Target, a DUF2922 domain-containing protein from Eubacteriales: MKGGIFKMADKSLVMTFINQEGTRANITLPGVKDNITQQEVSVVMDTIIAGNVFASSGGDLLSKHSAQVTERNVTELNVR

Starting nanobody, numbered sequentially along the chain: QVQLVESGGGLVQAGGSLRLSCGASGTTFIFLVMGWYRQASGKQRELVASILLDSYTEYADSVKGRFTISRDNAKNTVYLQMNSLKPEDTAVYYCKAARSRNGIPLVYWGQGTQVTVSS

The two are predicted to dock like this:
């Protein structure tokens, strides 16, 4: 039972779209579930495009470019 | 049959506040995307504020710092808190929402609520 090593895992979904000017635009969702699937992400991105309520500097979001899940892990070290 | 219904509009003096609500009837589905648009007489409809789930928000530059979008997923309701209102905010305000059904995006509009800001 060595010191209370505490770990936090926070996953964020980064969704990249192509806008009207042909440049990339990102939307990031924090706190996504651990086992989000490719199909779930694709449906979310399609719904974002259809909803068309997010502007970018290059105009409306037109298509999906890519998506990634990022994870931040924190291990606290007992230095006392 | 899903319907979006806006409420909370009315006449208010400049500097005042209003809170708009947009509720969905006929469904228990959570909308992924919700937003507010406005259309002043003789002008094109413009996006005012939007929210993805309950976390990612965007605002038009003309309302940043004065308007706040929020939502209550339990009530499937989106709100627009409008503070420091100006005559230029006079418009019909429309709610928009989108969801997915069987992988197919569905988009809904409300019928609008009038906001009039007098000097």
């Amino acid at each position: 039972m060595k010191g209370g090593i505490f770990k936090m895992a926070d996953k964020s979904l980064v969704m990249t779209f192509i806008n009207q000017e042909g440049t990339r635009a990102n939307i990031t969702l924090p706190g996504v579930k651990d086992n989000i699937t490719q199909q779930e992400v694709s449906v979310v991105m399609d719904t974002i495009i259809a909803g068309n309520v997010f502007a970018s500097s290059g105009g409306d979001l037109l298509s999906k470019h890519s998506a990634q899940v990022t994870e931040r892990n924190v291990t606290e070290l007992n230095v006392r | 049959q899903v319907q979006l219904v806006e409420s909370g509009g009315g006449l208010v003096q400049a500097g005042g506040s209003l809170r708009l609500s947009c509720g969905a009837s006929g469904t228990t589905f959570i909308f992924l995307v919700m937003g507010w648009y406005r259309q002043a007489s003789g002008k094109q409809r413009e996006l005012v504020a939007s929210i993805l789930l309950d976390s990612y928000t965007e605002y038009a530059d003309s309302v940043k710092g004065r308007f706040t979008i929020s939502r209550d997923n339990a009530k499937n309701t989106v709100y627009l808190q409008m503070n420091s209102l100006k005559p230029e905010d006079t418009a019909v305000y429309y709610c928009k929402a989108a969801r997915s059904r069987n992988g197919i995006p569905l988009v809904y509009w409300g019928q609008g609520t009038q906001v009039t800001v007098s000097s």

All structures and binding effects here come from computation, not experiment.

## L52G and V107W

Which label fits the nanobody carrying L52G and V107W: better, worse or tie?

Prediction: Far worse. In the starting design, CDR2's Leu52 nestles against target Leu29, Ile48 and Phe54, while CDR3's Val107 rests on target Ala50. The mutant cannot be placed reliably on the target. Lost hydrophobic packing, added bulk or both could be responsible. The starting sequence remains the working design.

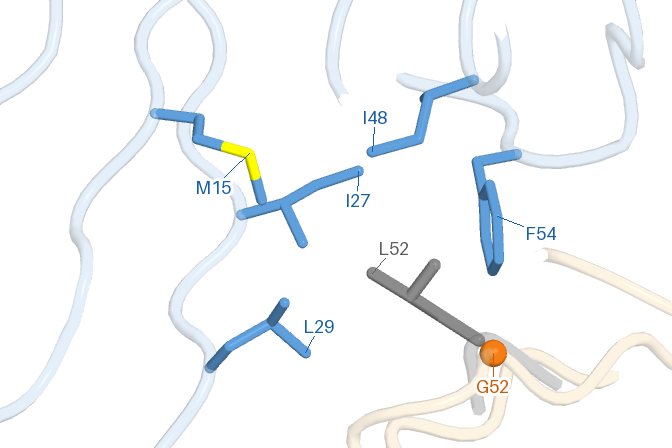
L52G overlaid on the earlier pose, with the old side chain gray, the new residue orange, and target residues including Leu29, Ile48 and Phe54 blue. Dashes in these pictures mark polar contacts in a single prediction; the description keeps to bonds found in a majority of the models.

## S55P

Would S55P make the binder better?

Prediction: Probably not; it looks far worse. Ser55 in CDR2 grazes target Leu29 and Pro30. Proline keeps no consistent contact, although binder Leu47 now reaches target Phe54. These small shifts hardly explain the drop; proline may strain the loop.

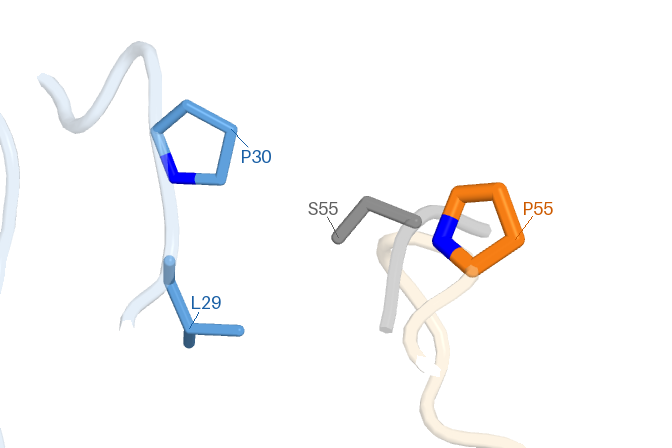
S55P, with target Leu29 and Pro30.

## V107S

Is binding better after V107S, or not?

Prediction: Not. It's much worse. Small, polar serine replaces the valine that covers target Ala50, and no dependable binding arrangement emerges. That modest nonpolar contact seems to matter.

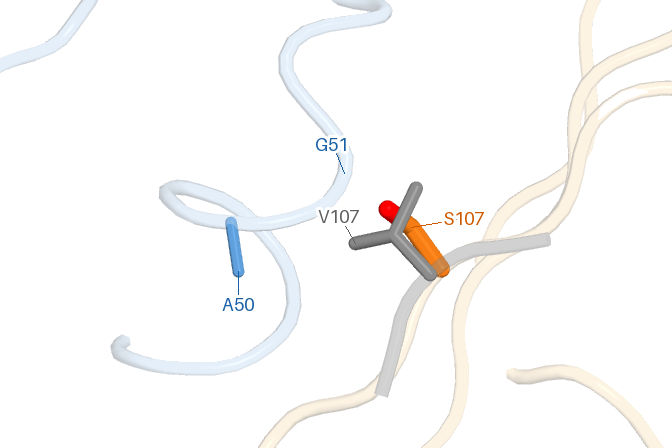
V107S, with target Ala50 and Gly51.

## S55L, E58M, K96N and S100K

Is the mutant combining S55L, E58M, K96N and S100K better, worse or tied?

Prediction: Far worse. In the working design, Glu58 and Lys96 hydrogen-bond to the backbone of target Ala55 and Gly51, respectively, while binder Ser55 and Ser100 only skim the surface. The mutant's placement is uncertain. Methionine cannot replace glutamate's polar group, and asparagine may be too short, but no single substitution can be blamed.

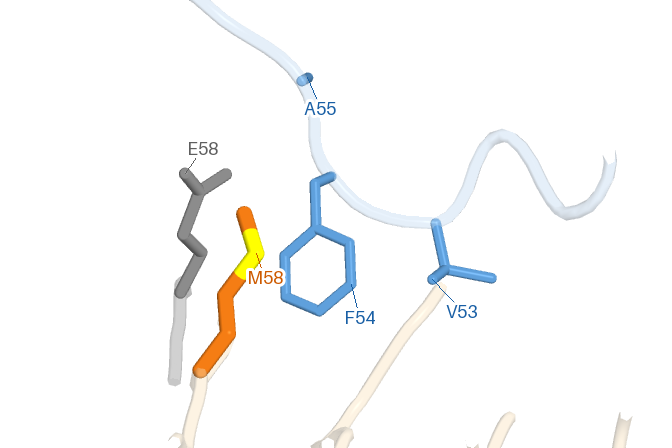
E58M, with target Val53, Phe54 and Ala55.

## S50R

Would S50R improve the binder?

Prediction: Probably not; it looks much worse. CDR2's Ser50 lies against target Val53 and Phe54 and hydrogen-bonds to that valine's backbone. With arginine, no convincing complex forms, plausibly because a long, charged side chain cannot fit this snug site.

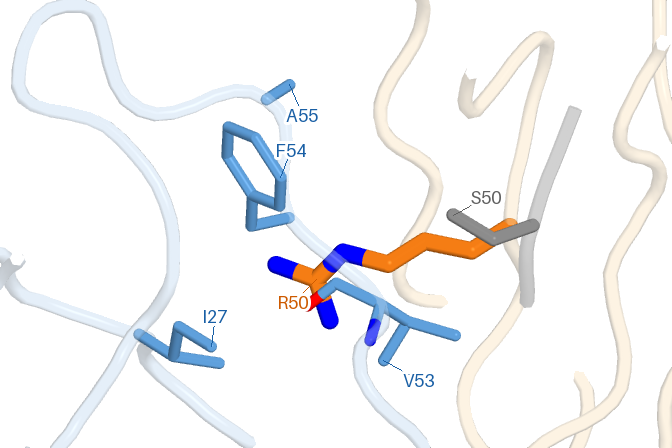
S50R, with target Ile27, Val53, Phe54 and Ala55.

## S50Q

Is binding better after S50Q, or not?

Prediction: Not. It's far worse. Glutamine is neutral and can form hydrogen bonds, yet this mutant also lacks a reliable placement. That suggests serine's small size matters beside target Val53.

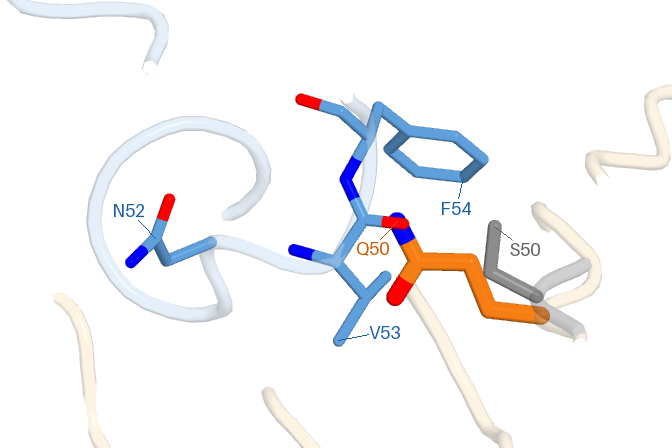
S50Q overlaid on the earlier pose, with target Asn52, Val53 and Phe54.

## R99Y

How would you tag R99Y: better, worse or tie?

Prediction: Better. Arginine and tyrosine at this CDR3 position both just brush target Thr47, so contacts don't explain the gain. Removing a charge or adding a ring may favor a useful loop shape. R99Y joins the working design.

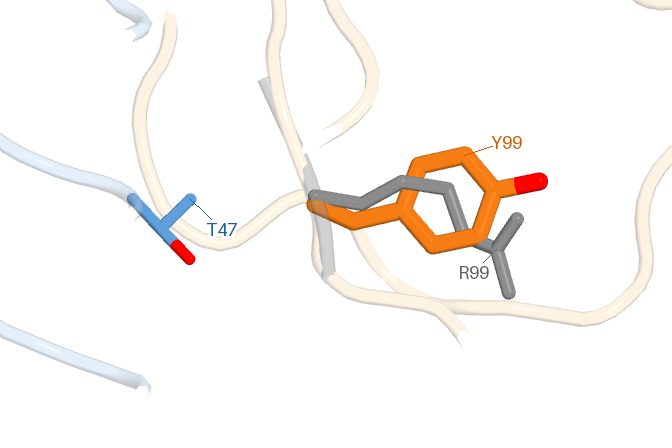
R99Y, with target Thr47.

## A98L

Would A98L make the binder better?

Prediction: Probably not; it looks far worse. CDR3's Ala98 lightly touches target Thr47 and Gly51. Leucine presses against target Gly51 and Val53, but binder Val33, Tyr37 and Pro105 lose their packing with target Ile48, Val53 and Asp46, respectively. The extra bulk appears to wedge the surfaces apart.

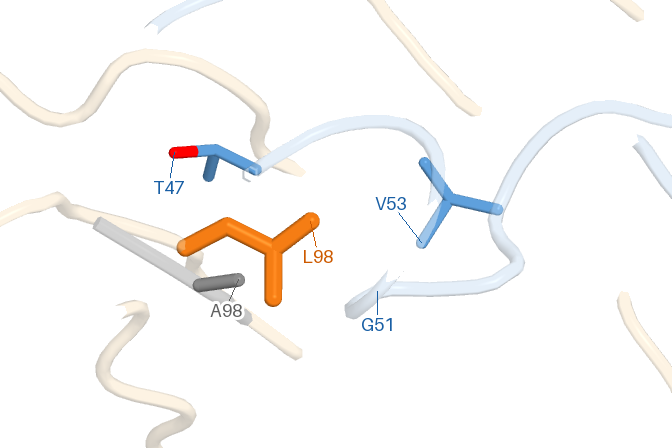
A98L, with target Thr47, Gly51 and Val53.

## V107R

Does binding improve after V107R, or not?

Prediction: No, it's worse. Arginine trades valine's packing against target Ala50 for a hydrogen bond to that residue's backbone. Taken with the serine result, this suggests polar chemistry cannot fully replace the nonpolar contact.

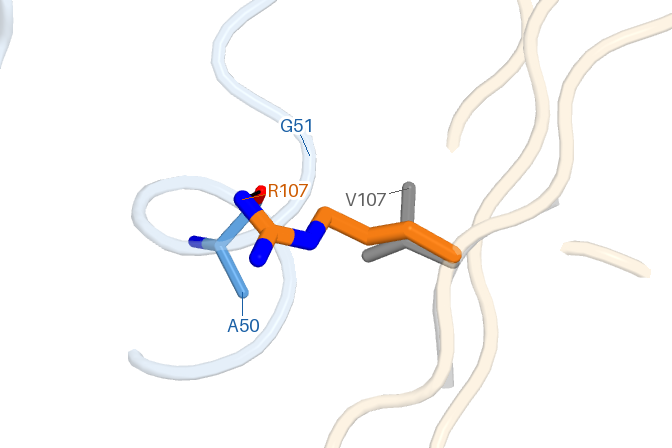
V107R, with target Ala50 and Gly51.

## I30R and E58Q

Which label suits I30R with E58Q: better, worse or tie?

Prediction: Better. CDR1 position 30 has no persistent target contact before or after. In CDR2, glutamine preserves glutamate's packing against target Phe54 and its hydrogen bond to the backbone of target Ala55. The contacts offer no explanation, though both substitutions shift the binder's charge in the positive direction. Both enter the working design.

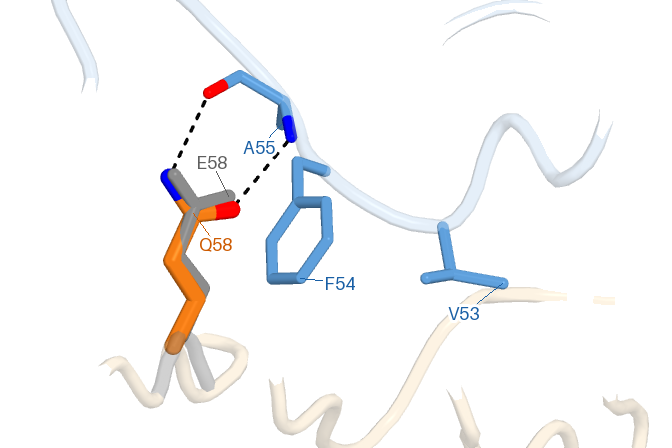
E58Q, with target Val53, Phe54 and Ala55.

## S55D and P105T

Would S55D with P105T improve the binder?

Prediction: Probably not; it looks much worse. Aspartate grazes target Leu29 and Pro30 as serine does. CDR3's Pro105 lies on the target helix at Asp46, Thr47 and Ala50; threonine loses the first of these, although binder Ser100 gains a hydrogen bond to target Thr47. A looser loop or the added negative charge could be the cost.

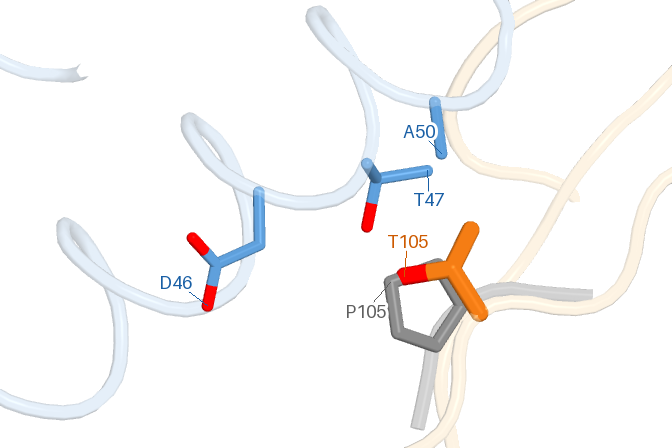
P105T, with target Asp46, Thr47 and Ala50.

## S50H, L52G, S55R and S100E

Is binding better after S50H, L52G, S55R and S100E, or not?

Prediction: Not. It's far worse. The binder sits differently: its His50 and Arg55 make no lasting contact, its Gly52 merely skims target Leu29, and its Glu100 hydrogen-bonds to the backbone of target Thr28. Losing CDR2's grip around target Phe54 plausibly allows the shift.

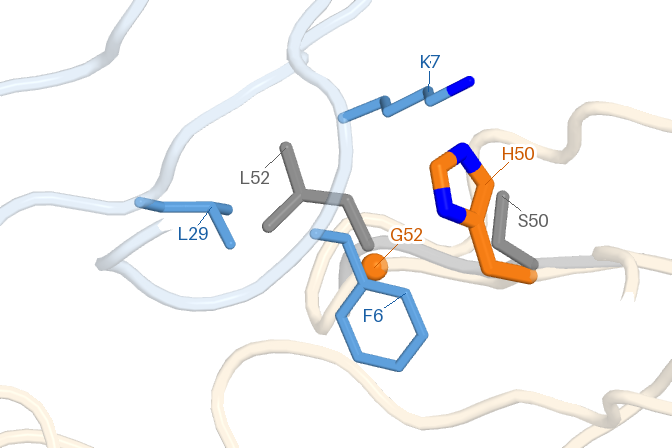
L52G and S50H, with the old binder overlaid on the new pose, and target Phe6, Lys7 and Leu29.

## V33W, L52W, L53V and Y99Q

Better, worse or tie for V33W, L52W, L53V and Y99Q together?

Prediction: Far worse. Binder Val33 and Leu52 both fit against target Ile48 and Phe54, whereas binder Leu53 and Tyr99 make only glancing contact. The mutant yields no trustworthy complex. The tryptophans may overfill the hydrophobic patch, though their effect is not isolated.

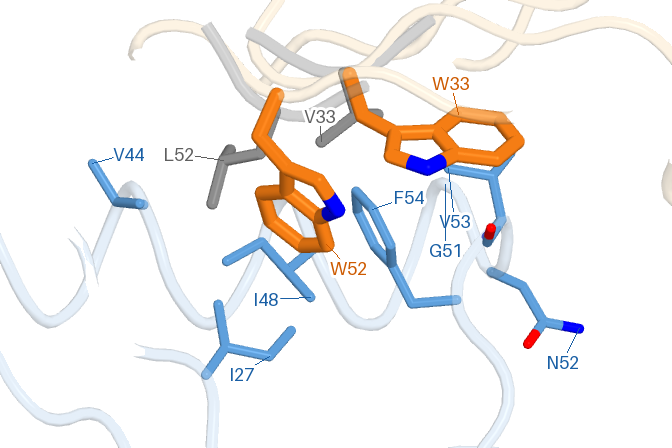
L52W and V33W overlaid on the earlier pose, with target residues including Ile48, Val53 and Phe54.

## L52D

Would L52D make the binder better?

Prediction: Probably not; it looks far worse. No clear placement survives. Aspartate branches like leucine, but burying its charge among target Leu29, Ile48 and Phe54 would likely mean shedding water without gaining a polar partner.

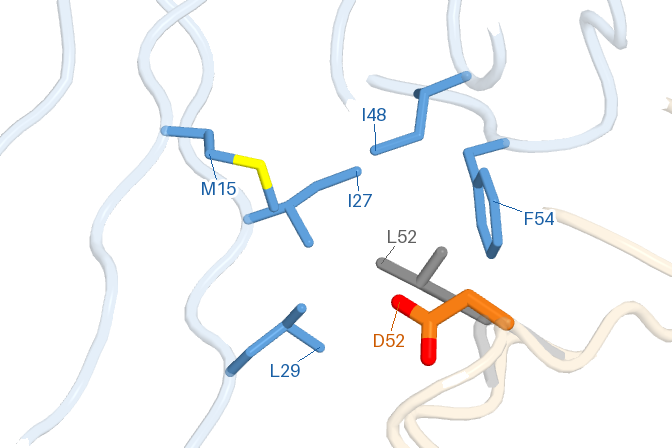
L52D overlaid on the earlier pose, with target residues including Leu29, Ile48 and Phe54.

## F29S, L32F, L53M and I104V

Is binding better after F29S, L32F, L53M and I104V, or not?

Prediction: Better, yes. CDR1's Phe32 keeps leucine's contacts with target Val44 and Thr47. Where binder Leu53 only brushes target Leu29, the longer, flexible methionine settles against both it and target Val44. Binder Val33 shifts from target Val53 and Phe54 toward Thr47, while binder positions 29 and 104 still make no regular contact. Methionine's reach is an appealing explanation, but it is never tested alone. All four substitutions join the working design.

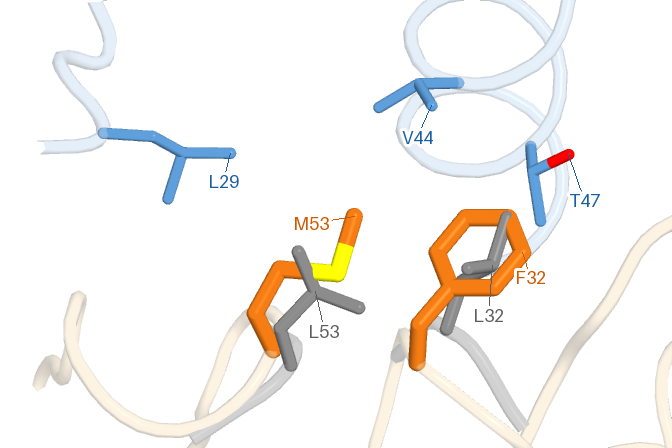
L32F and L53M, with target Leu29, Val44 and Thr47.

## L52I and Q58Y

How would you tag L52I with Q58Y: better, worse or tie?

Prediction: Far worse. Isoleucine keeps target Ile48 and gains Ile27, but loses Leu29 and Phe54. Tyrosine leans on target Ala55, giving up glutamine's hydrogen bond there and its contact with target Phe54. Binder Ser50 also loses target Phe54, and binder Met53 loses target Val44. New packing by binder Val33 and Lys96 apparently cannot compensate, and neither substitution is kept.

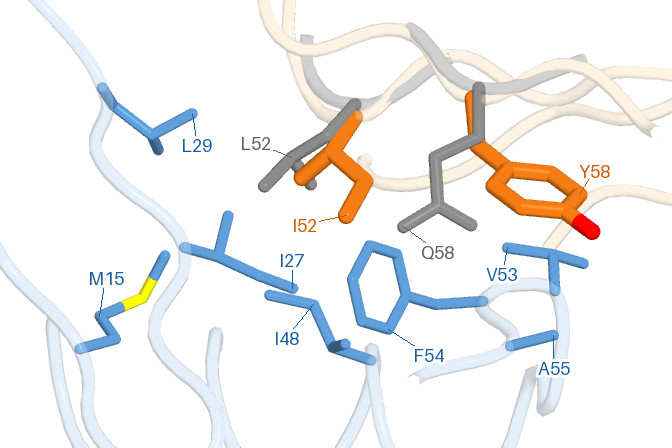
L52I and Q58Y, with target residues including Ile27, Leu29, Ile48, Phe54 and Ala55.

## What the target wants

The best design overall carries F29S, I30R, L32F, L53M, E58Q, R99Y and I104V, and is predicted to be far better than the start, with a confidently modelled interface: QVQLVESGGGLVQAGGSLRLSCGASGTTSRFFVMGWYRQASGKQRELVASILMDSYTQYADSVKGRFTISRDNAKNTVYLQMNSLKPEDTAVYYCKAAYSRNGVPLVYWGQGTQVTVSS

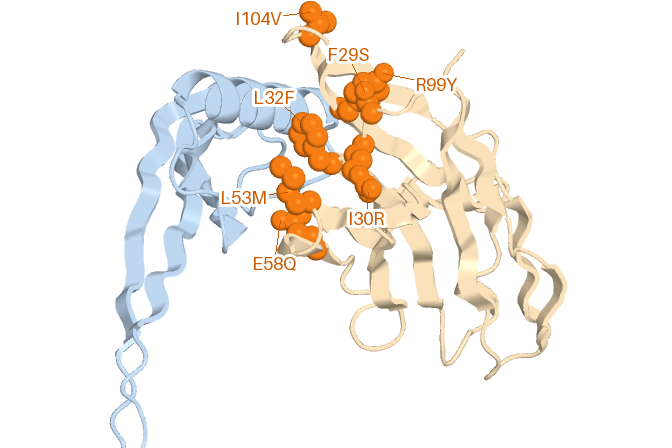
The final complex, with the target pale blue, the binder pale orange and side chains that differ from the start as orange spheres.

The predictions favor closely fitted hydrophobic side chains: leucine at binder position 52 against target Leu29, Ile48 and Phe54, and valine at 107 against target Ala50. Binder Phe32, Val33, Met53 and Pro105 cover the target helix, although these positions change only in combinations.

They also favor polar side chains that reach the target backbone from Gly51 to Ala55: the binder's small Ser50, along with its Tyr37, Gln58 and Lys96. Binder Tyr37, Leu47 and Tyr56 add packing around target Val53 and Phe54, but are never varied.

The computed results argue against bulk at binder positions 50 and 98, aspartate at 52, proline at 55 and polar replacements at 107. A new hydrogen bond or contact seems a poor bargain here when it costs the close fit already in place.